The starting design is a nanobody (VHH) modelled against a sugar phosphate isomerase/epimerase from a Thermoplasmatota archaeon, or possibly one domain of that protein.

Target: MRLYVELYFSPSGKDPLEVVESLKEIGFEPVVGEYDFAQDYDTPSEYSKMVEELTRALRGTDTRFRLITRKD

Starting nanobody: QVQLVESGGGLVQPGRSLRLSCAASGYTISNKVVAWYRQAPGKQRELVASIFGDGSTKYADSVKGRFTISRDNGKNTVYLQMNSLKPEDTAVYYCNVVPVTYWGQGTQVTVSS

Modelled complex:
């Protein structure tokens, strides 16, 4: 399974480059194409942890996001 | 493959203007956040200007009113118009596209008498 993230940055929010680095630090990789980031997972526990870390990383950044999951 | 190529730098006198270009290939930047950064010798890289997917813009305080970022979707290119240049604007200027975070070699801007 693969979790995709699409980000919506704000001019009043945290610097997009800093947000990108924060997501890379928690295991998301930038992707070229329809979405902005992706991370693979195998279990519901891994999925829950990834979403928790993502939400924490984006808290207070004024960056909106959408999550999309797909089988691989 | 994704490439970003910065151009338009040079040596100019204080008070003059330059227009920088950031041309992208292998990736469509029309709805992406594109930003100009600069780095002077011995200093950390700093954000100069950003253009967001909706066309809104953001500027560092040191360049507000003098610099303008813009996008030409037809050319897949972002520009930085730099007016009223000052010696403290001397730096290598880089463009960056979020999230893929590619950096080119940059373009040197030198403002000196």
């Amino acid at each position: 399974m693969r979790l995709y993230v699409e980000l919506y940055f704000s001019p009043s929010g945290k610097d997009p480059l800093e947000v990108v680095e924060s997501l890379k630090e928690i295991g998301f990789e930038p992707v070229v194409g329809e979405y902005d980031f992706a991370q693979d997972y195998d279990t519901p526990s891994e999925y829950s942890k990834m979403v928790e870390e993502l939400t924490r990383a984006l808290r207070g950044t004024d960056t909106r996001f959408r999550l999309i999951t797909r089988k691989d | 493959q994704v490439q970003l190529v910065e151009s338009g730098g040079g040596l100019v006198q204080p008070g003059r203007s330059l227009r920088l270009s950031c041309a992208a290939s292998g990736y469509t930047i029309s709805n992406k956040v594109v930003a100009w950064y600069r780095q002077a010798p011995g200093k950390q890289r700093e954000l100069v200007a950003s253009i967001f997917g909706d066309g809104s813009t953001k500027y560092a305080d040191s360049v507000k009113g003098r610099f303008t970022i813009s996008r030409d979707n037809g050319k897949n290119t972002v520009y930085l118009q730099m007016n009223s240049l000052k010696p403290e604007d001397t730096a290598v200027y880089y463009c960056n596209v979020v999230p893929v975070t590619y950096w080119g070699q940059g373009t040197q801007v030198t403002v000196s008498s």

Residues are numbered sequentially along each chain, not by an antibody scheme. Every structure here, and every gain, loss or neutral effect, is a computational estimate rather than a measurement.

The nanobody sits against the target with all three CDRs. In CDR1, Tyr27 rests on the target's Val32, Lys32 forms a salt bridge with its Asp36, and Val33 touches its Phe9 and Pro16. In CDR2, Phe52 covers the target loop from Phe9 to Pro11, while Lys58 leans on Pro11 and hydrogen-bonds to the backbone of Pro11 and Gly13. In CDR3, Val98 meets the target's Phe9 and Pro16, Pro99 nestles against its Pro30, Asp36 and Phe37, and Thr101 touches its Val20. From the framework, Tyr37 and Trp103 both contact Leu17 on a target helix, and Tyr37 also hydrogen-bonds to the target's Asp15.

When Phe52Ile is introduced into the starting design, predicted binding declines. The phenylalanine lies across the target's Phe9, Ser10 and Pro11, whereas the isoleucine variant cannot be placed with confidence. Both side chains are hydrophobic, so the loop may prefer a broad, flat ring to a branched chain.

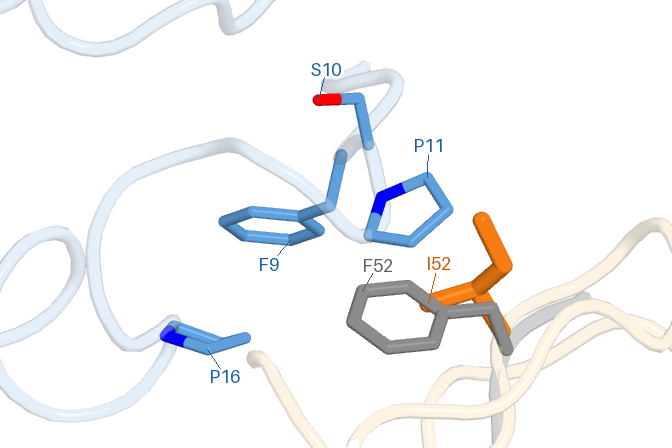
Phe52Ile beside the target's Phe9, Ser10, Pro11 and Pro16, with the old side chain in gray, the new one in orange and the target's residues in blue. In every panel, a dashed line is a polar contact in that particular model; a bond that most other predictions lack is treated as absent in the text.

Now, when it comes to Phe52Arg together with Ser56Asp, computed binding gets worse. Two charges enter CDR2, one replacing the ring and one where the serine only grazes the target's Pro11. No reliable pose emerges. The largely nonpolar loop probably offers little to charged groups, though the two effects cannot be separated.

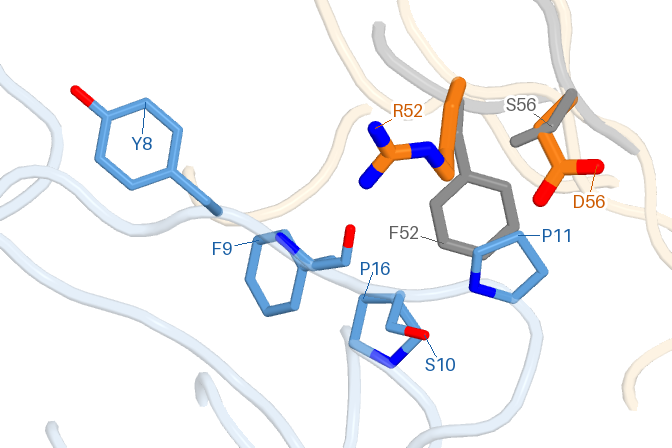
Phe52Arg and Ser56Asp, laid onto the earlier design's pose, near the target's Phe9, Ser10 and Pro11.

The next step, Pro99Trp, is predicted to be unfavorable. The compact proline fits against the target's Pro30, Asp36 and Phe37, and with tryptophan the binding mode becomes uncertain. A much larger side chain may not fit, and CDR3 also loses the backbone restraint that proline supplies.

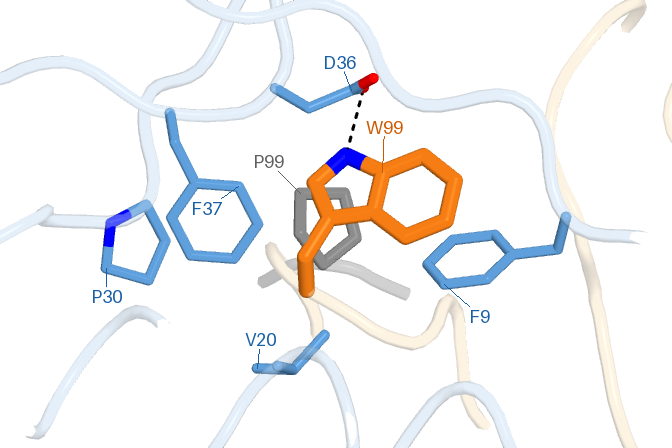
Pro99Trp with the target's Phe9, Val20, Pro30, Asp36 and Phe37.

With Val98Trp, predicted binding drops sharply. The valine sits against the target's Phe9 and Pro16, and the variant has no trustworthy pose. The likeliest reading is that this spot in the middle of the interface has too little room for a double ring.

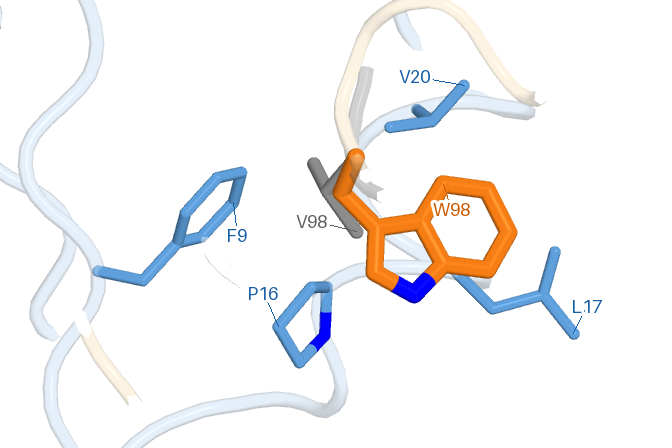
Val98Trp with the target's Phe9, Pro16, Leu17 and Val20.

As for Lys58Asp, modelled binding gets worse. Lysine donates hydrogen bonds to the target backbone at Pro11 and Gly13, and its long chain rests on Pro11. Aspartate is short and negative, a poor partner for backbone carbonyls, but without a dependable pose this remains an inference.

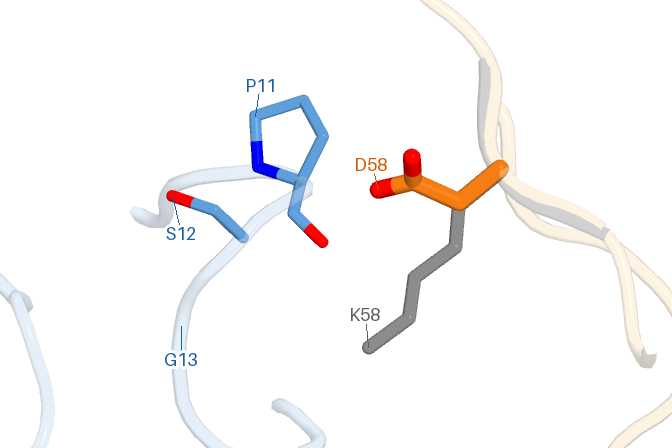
Lys58Asp, laid onto the earlier design's pose, near the target's Pro11, Ser12 and Gly13.

Lys58Thr is also unfavorable in the prediction, and the variant's placement is again uncertain. Threonine is uncharged, so negative charge cannot explain both results. What it shares with aspartate is a short side chain, which may fail to reach the target's Pro11.

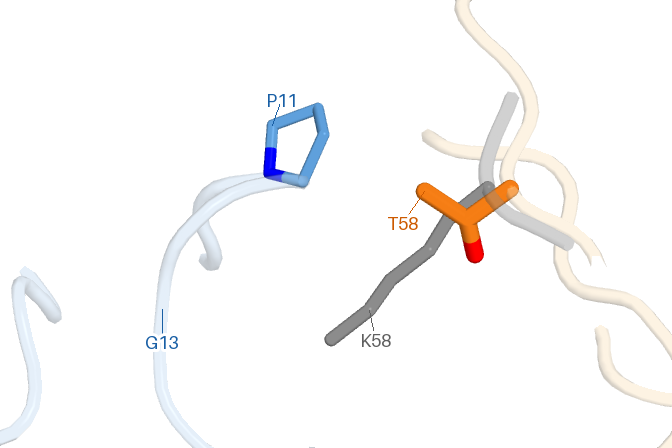
Lys58Thr near the target's Pro11 and Gly13.

When Val33Ile is introduced, computed binding declines. The valine touches the target's Phe9 and Pro16, and isoleucine adds just one carbon, yet no convincing pose results. The contacts do not explain why so small a change matters.

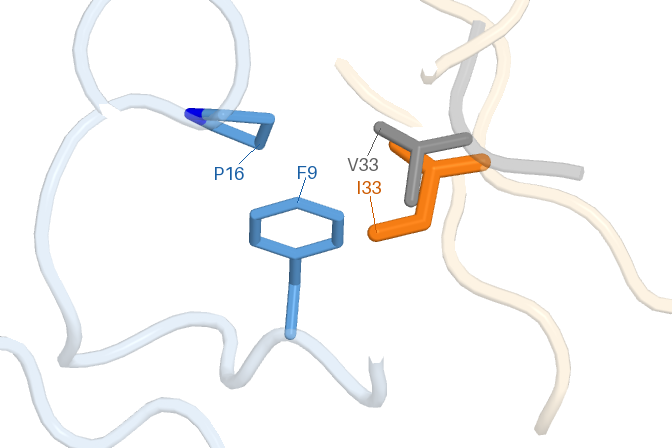
Val33Ile with the target's Phe9 and Pro16.

Pairing Phe52Ser with Val100Pro makes predicted binding far worse. Serine removes the ring from the target's Phe9 to Pro11 loop, while proline constrains CDR3 where the valine only brushes the target's Pro30, Val31 and Val32. The complex cannot be modelled reliably, and either mutation could be responsible.

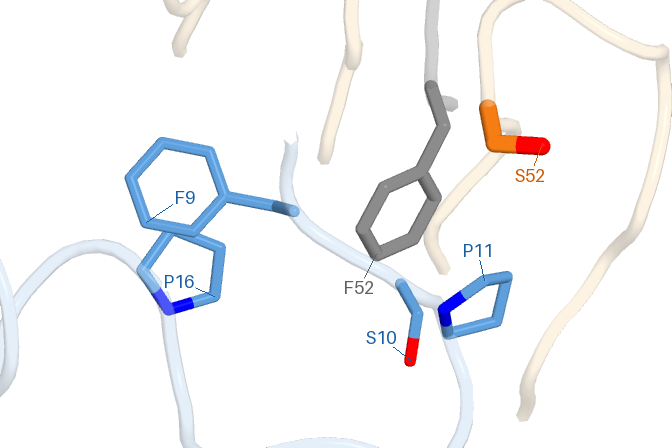
Phe52Ser with the target's Phe9, Ser10, Pro11 and Pro16.

Val100Phe is predicted to be strongly favorable. Where valine barely reaches the target, phenylalanine settles onto its Pro30 and Val32, apparently covering a nonpolar patch that was underused. Nearby, the nanobody's Thr101 gains contacts with the target's Leu17 and Glu21 and a hydrogen bond to its Lys24, while Val98 slips off its Pro16. This variant becomes the best design so far.

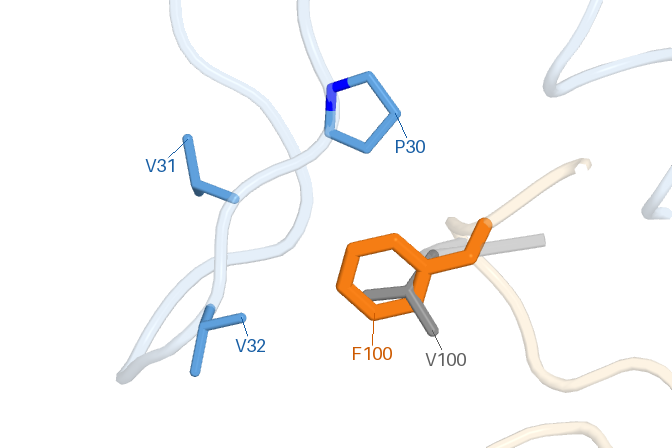
Val100Phe with the target's Pro30, Val31 and Val32.

When Asn96Val is introduced into that design, predicted binding improves. The polar asparagine hardly touches the target's Leu17, but valine packs against it, a natural pairing of aliphatic side chains. The nanobody's Phe100 now reaches the target's Val31 too, although Thr101 loses contact with its Leu17, Val20 and Glu21. The mutation is kept alongside Val100Phe.

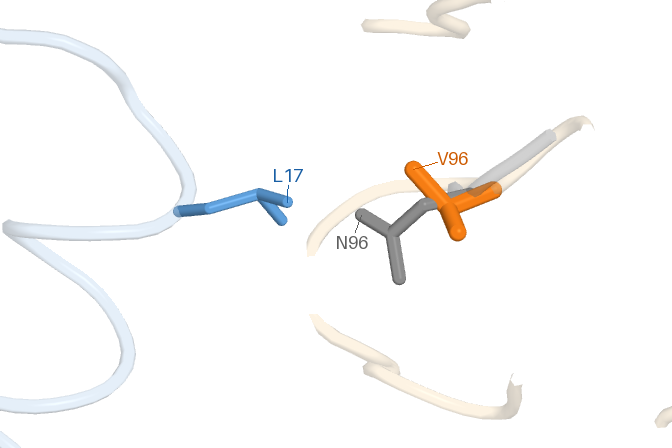
Asn96Val beside the target's Leu17.

Now, when it comes to Gly26Phe together with Val33Tyr, modelled binding gets better. Position 26 only skims the target's Val32, both before and after. Tyr33 rests on the target's Pro16 but gives up the valine's contact with Phe9, and the nanobody's Val98 picks up the target's Val20. Aromatic rings often stack well on proline, but neither mutation is tested alone, so the gain belongs to the pair. Both join the best design so far.

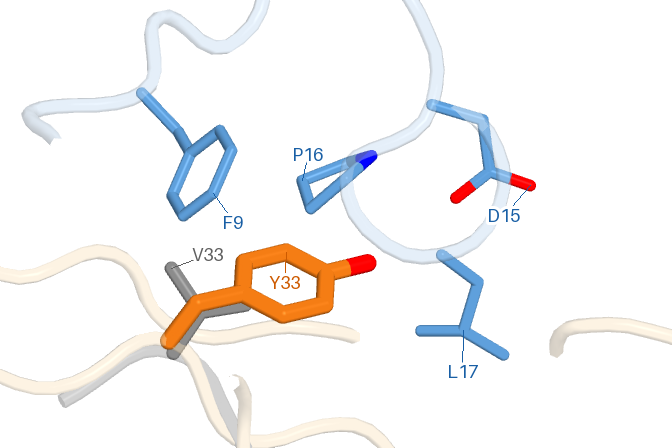
Val33Tyr with the target's Phe9, Asp15, Pro16 and Leu17.

Phe52Asp is computed to be highly unfavorable. The ring covers the target's Phe9, Ser10 and Pro11, whereas aspartate makes only glancing contact with Phe9 and Pro11. Packing is lost, and a charge is left beside nonpolar groups, which probably adds to the cost.

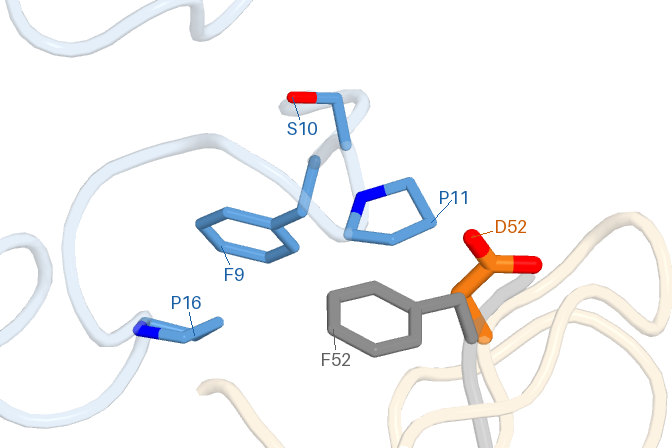
Phe52Asp with the target's Phe9, Ser10, Pro11 and Pro16.

When Pro99Glu and Phe100Arg are introduced together, predicted binding declines steeply. Glu99 touches the target's Phe9 and Asp36 but leaves its Pro30 and Phe37. Arg100 trades the packing on the target's Pro30 to Val32 loop for a backbone hydrogen bond to Val31. The nanobody's Tyr27 and Val96 also lose their partners, though Val98 gains the target's Leu17. The new hydrogen bond seems poor compensation, and glutamate beside the target's Asp36 may add repulsion.

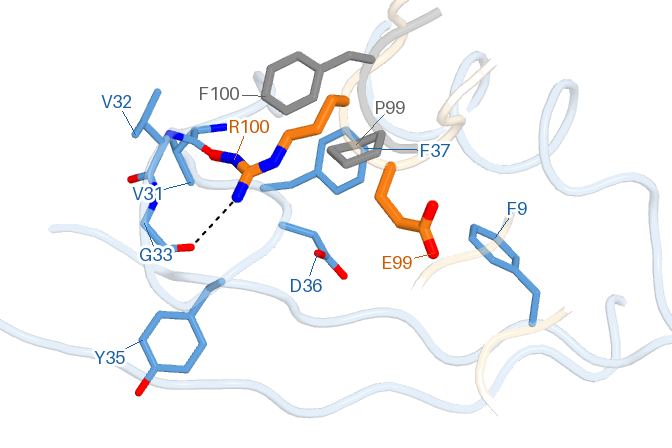
Pro99Glu and Phe100Arg with the target's Phe9, Val31, Val32, Asp36 and Phe37.

In the case of Thr101Arg, computed binding gets worse. In the best design so far, the threonine is back against the target's Val20. Arginine instead touches its Leu17 and forms a salt bridge with its Glu21. Surface salt bridges compete with water, and this one may not repay the lost contact and the cost of ordering a long side chain.

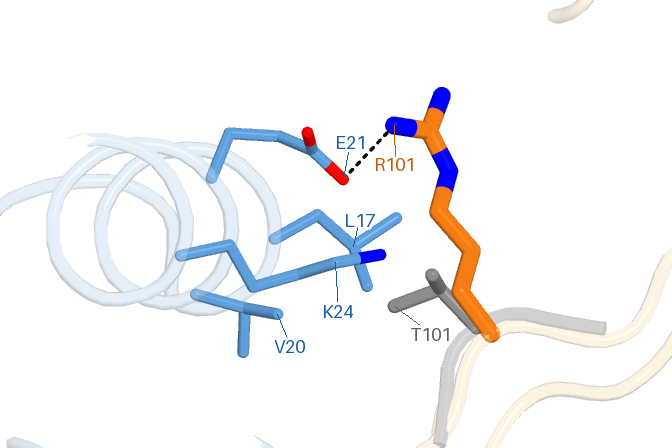
Thr101Arg with the target's Leu17, Val20, Glu21 and Lys24.

The combination of Tyr33Phe and Phe52Leu is very unfavorable in the prediction. Phe33 keeps the target's Pro16 and adds its Phe9, and Leu52 touches the same loop residues as the ring it replaces. The one clear loss is the hydrogen bond from the nanobody's Lys58 to the target's Pro11. The contacts scarcely account for so large a drop, which could stem from the missing hydroxyl, the missing ring or both.

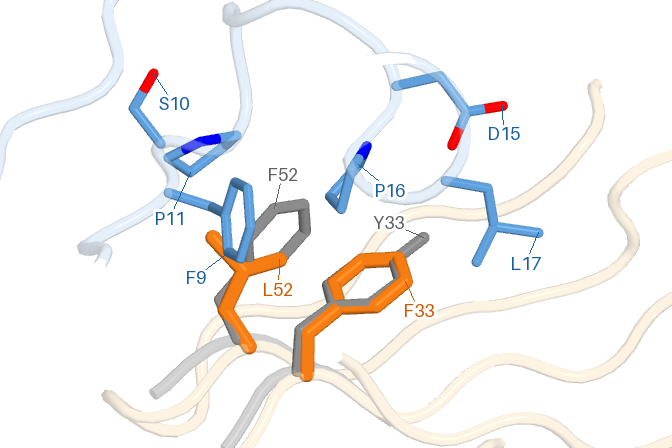
Tyr33Phe and Phe52Leu with the target's Phe9, Ser10, Pro11, Asp15, Pro16 and Leu17.

When Tyr33Met is introduced, modelled binding falls a long way. Methionine reaches the target's Phe9 as well as its Pro16, and the nanobody's Lys58 gains packing on Pro11, but Val98 loses the Pro16 contact it has in the best design so far. Touching more residues need not mean fitting better. Tyrosine's rigid shape or its hydroxyl may matter, although the contacts do not show which.

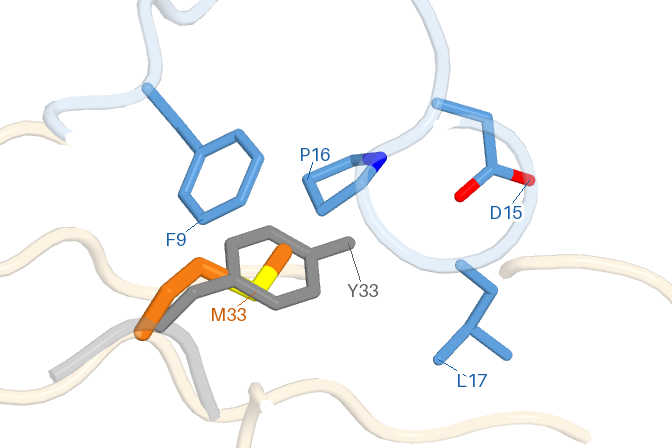
Tyr33Met with the target's Phe9, Asp15, Pro16 and Leu17.

With Pro99Ser, predicted binding gets much worse. Proline's packing on the target's Pro30, Asp36 and Phe37 gives way to faint contacts. The nanobody's Tyr27 comes off the target's Val32 and its Val96 off Leu17, while Thr101 gains a hydrogen bond to Lys24. Since a small replacement fares poorly just as a large one does, proline probably both fills this spot and holds CDR3 in shape.

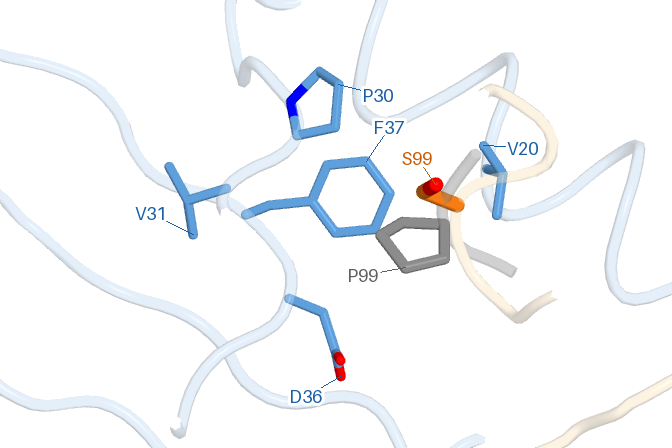
Pro99Ser with the target's Val20, Pro30, Val31, Asp36 and Phe37.

Lys58Leu has essentially no predicted effect. The hydrogen bond to the target's Pro11 backbone disappears, and leucine only brushes that residue, so the bond appears dispensable in this design. Aspartate and threonine were tried in the starting design, so the contrast could reflect either the side chain or the other mutations now present. Lys58 is retained.

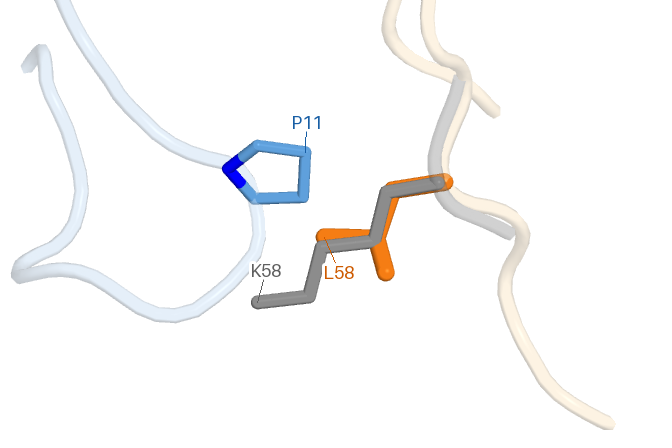
Lys58Leu near the target's Pro11.

The best design overall carries Gly26Phe, Val33Tyr, Asn96Val and Val100Phe. It has a confidently modelled interface and is predicted to bind far better than the starting nanobody.

Final nanobody: QVQLVESGGGLVQPGRSLRLSCAASFYTISNKYVAWYRQAPGKQRELVASIFGDGSTKYADSVKGRFTISRDNGKNTVYLQMNSLKPEDTAVYYCVVVPFTYWGQGTQVTVSS

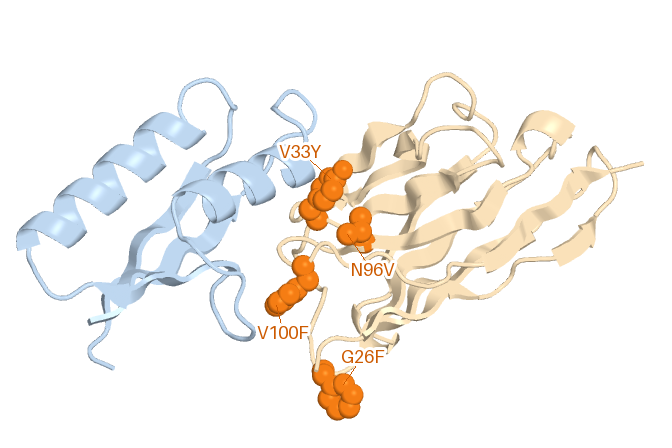
The whole final complex, with the target in pale blue, the nanobody in pale orange and the side chains that differ from the start as orange spheres.

For this target, the predictions favor close, mostly nonpolar packing. Aromatic side chains suit three nanobody positions: Phe52 over the target's Phe9 to Pro11 loop, Phe100 over its Pro30 to Val32 loop, and Tyr33 on its Pro16, although tyrosine's advantage over valine is seen only together with Gly26Phe. Compact side chains suit the rest of CDR3, with Val96 on the target's Leu17, Val98 among its Phe9, Pro16 and Val20, Pro99 against its Pro30, Asp36 and Phe37, and Thr101 on its Val20. The nanobody's Tyr27, Tyr37 and Trp103, and the salt bridge from its Lys32 to the target's Asp36, persist in the model but are never tested. Position 58 accepts lysine or leucine in the final design, while aspartate and threonine fare worse in the starting one.

The predictions argue against replacing Phe52 or Pro99, putting a bulky ring at position 98, or exchanging Tyr33 for methionine. They also discourage trading nonpolar packing for a charged side chain, even one that brings a new hydrogen bond or salt bridge.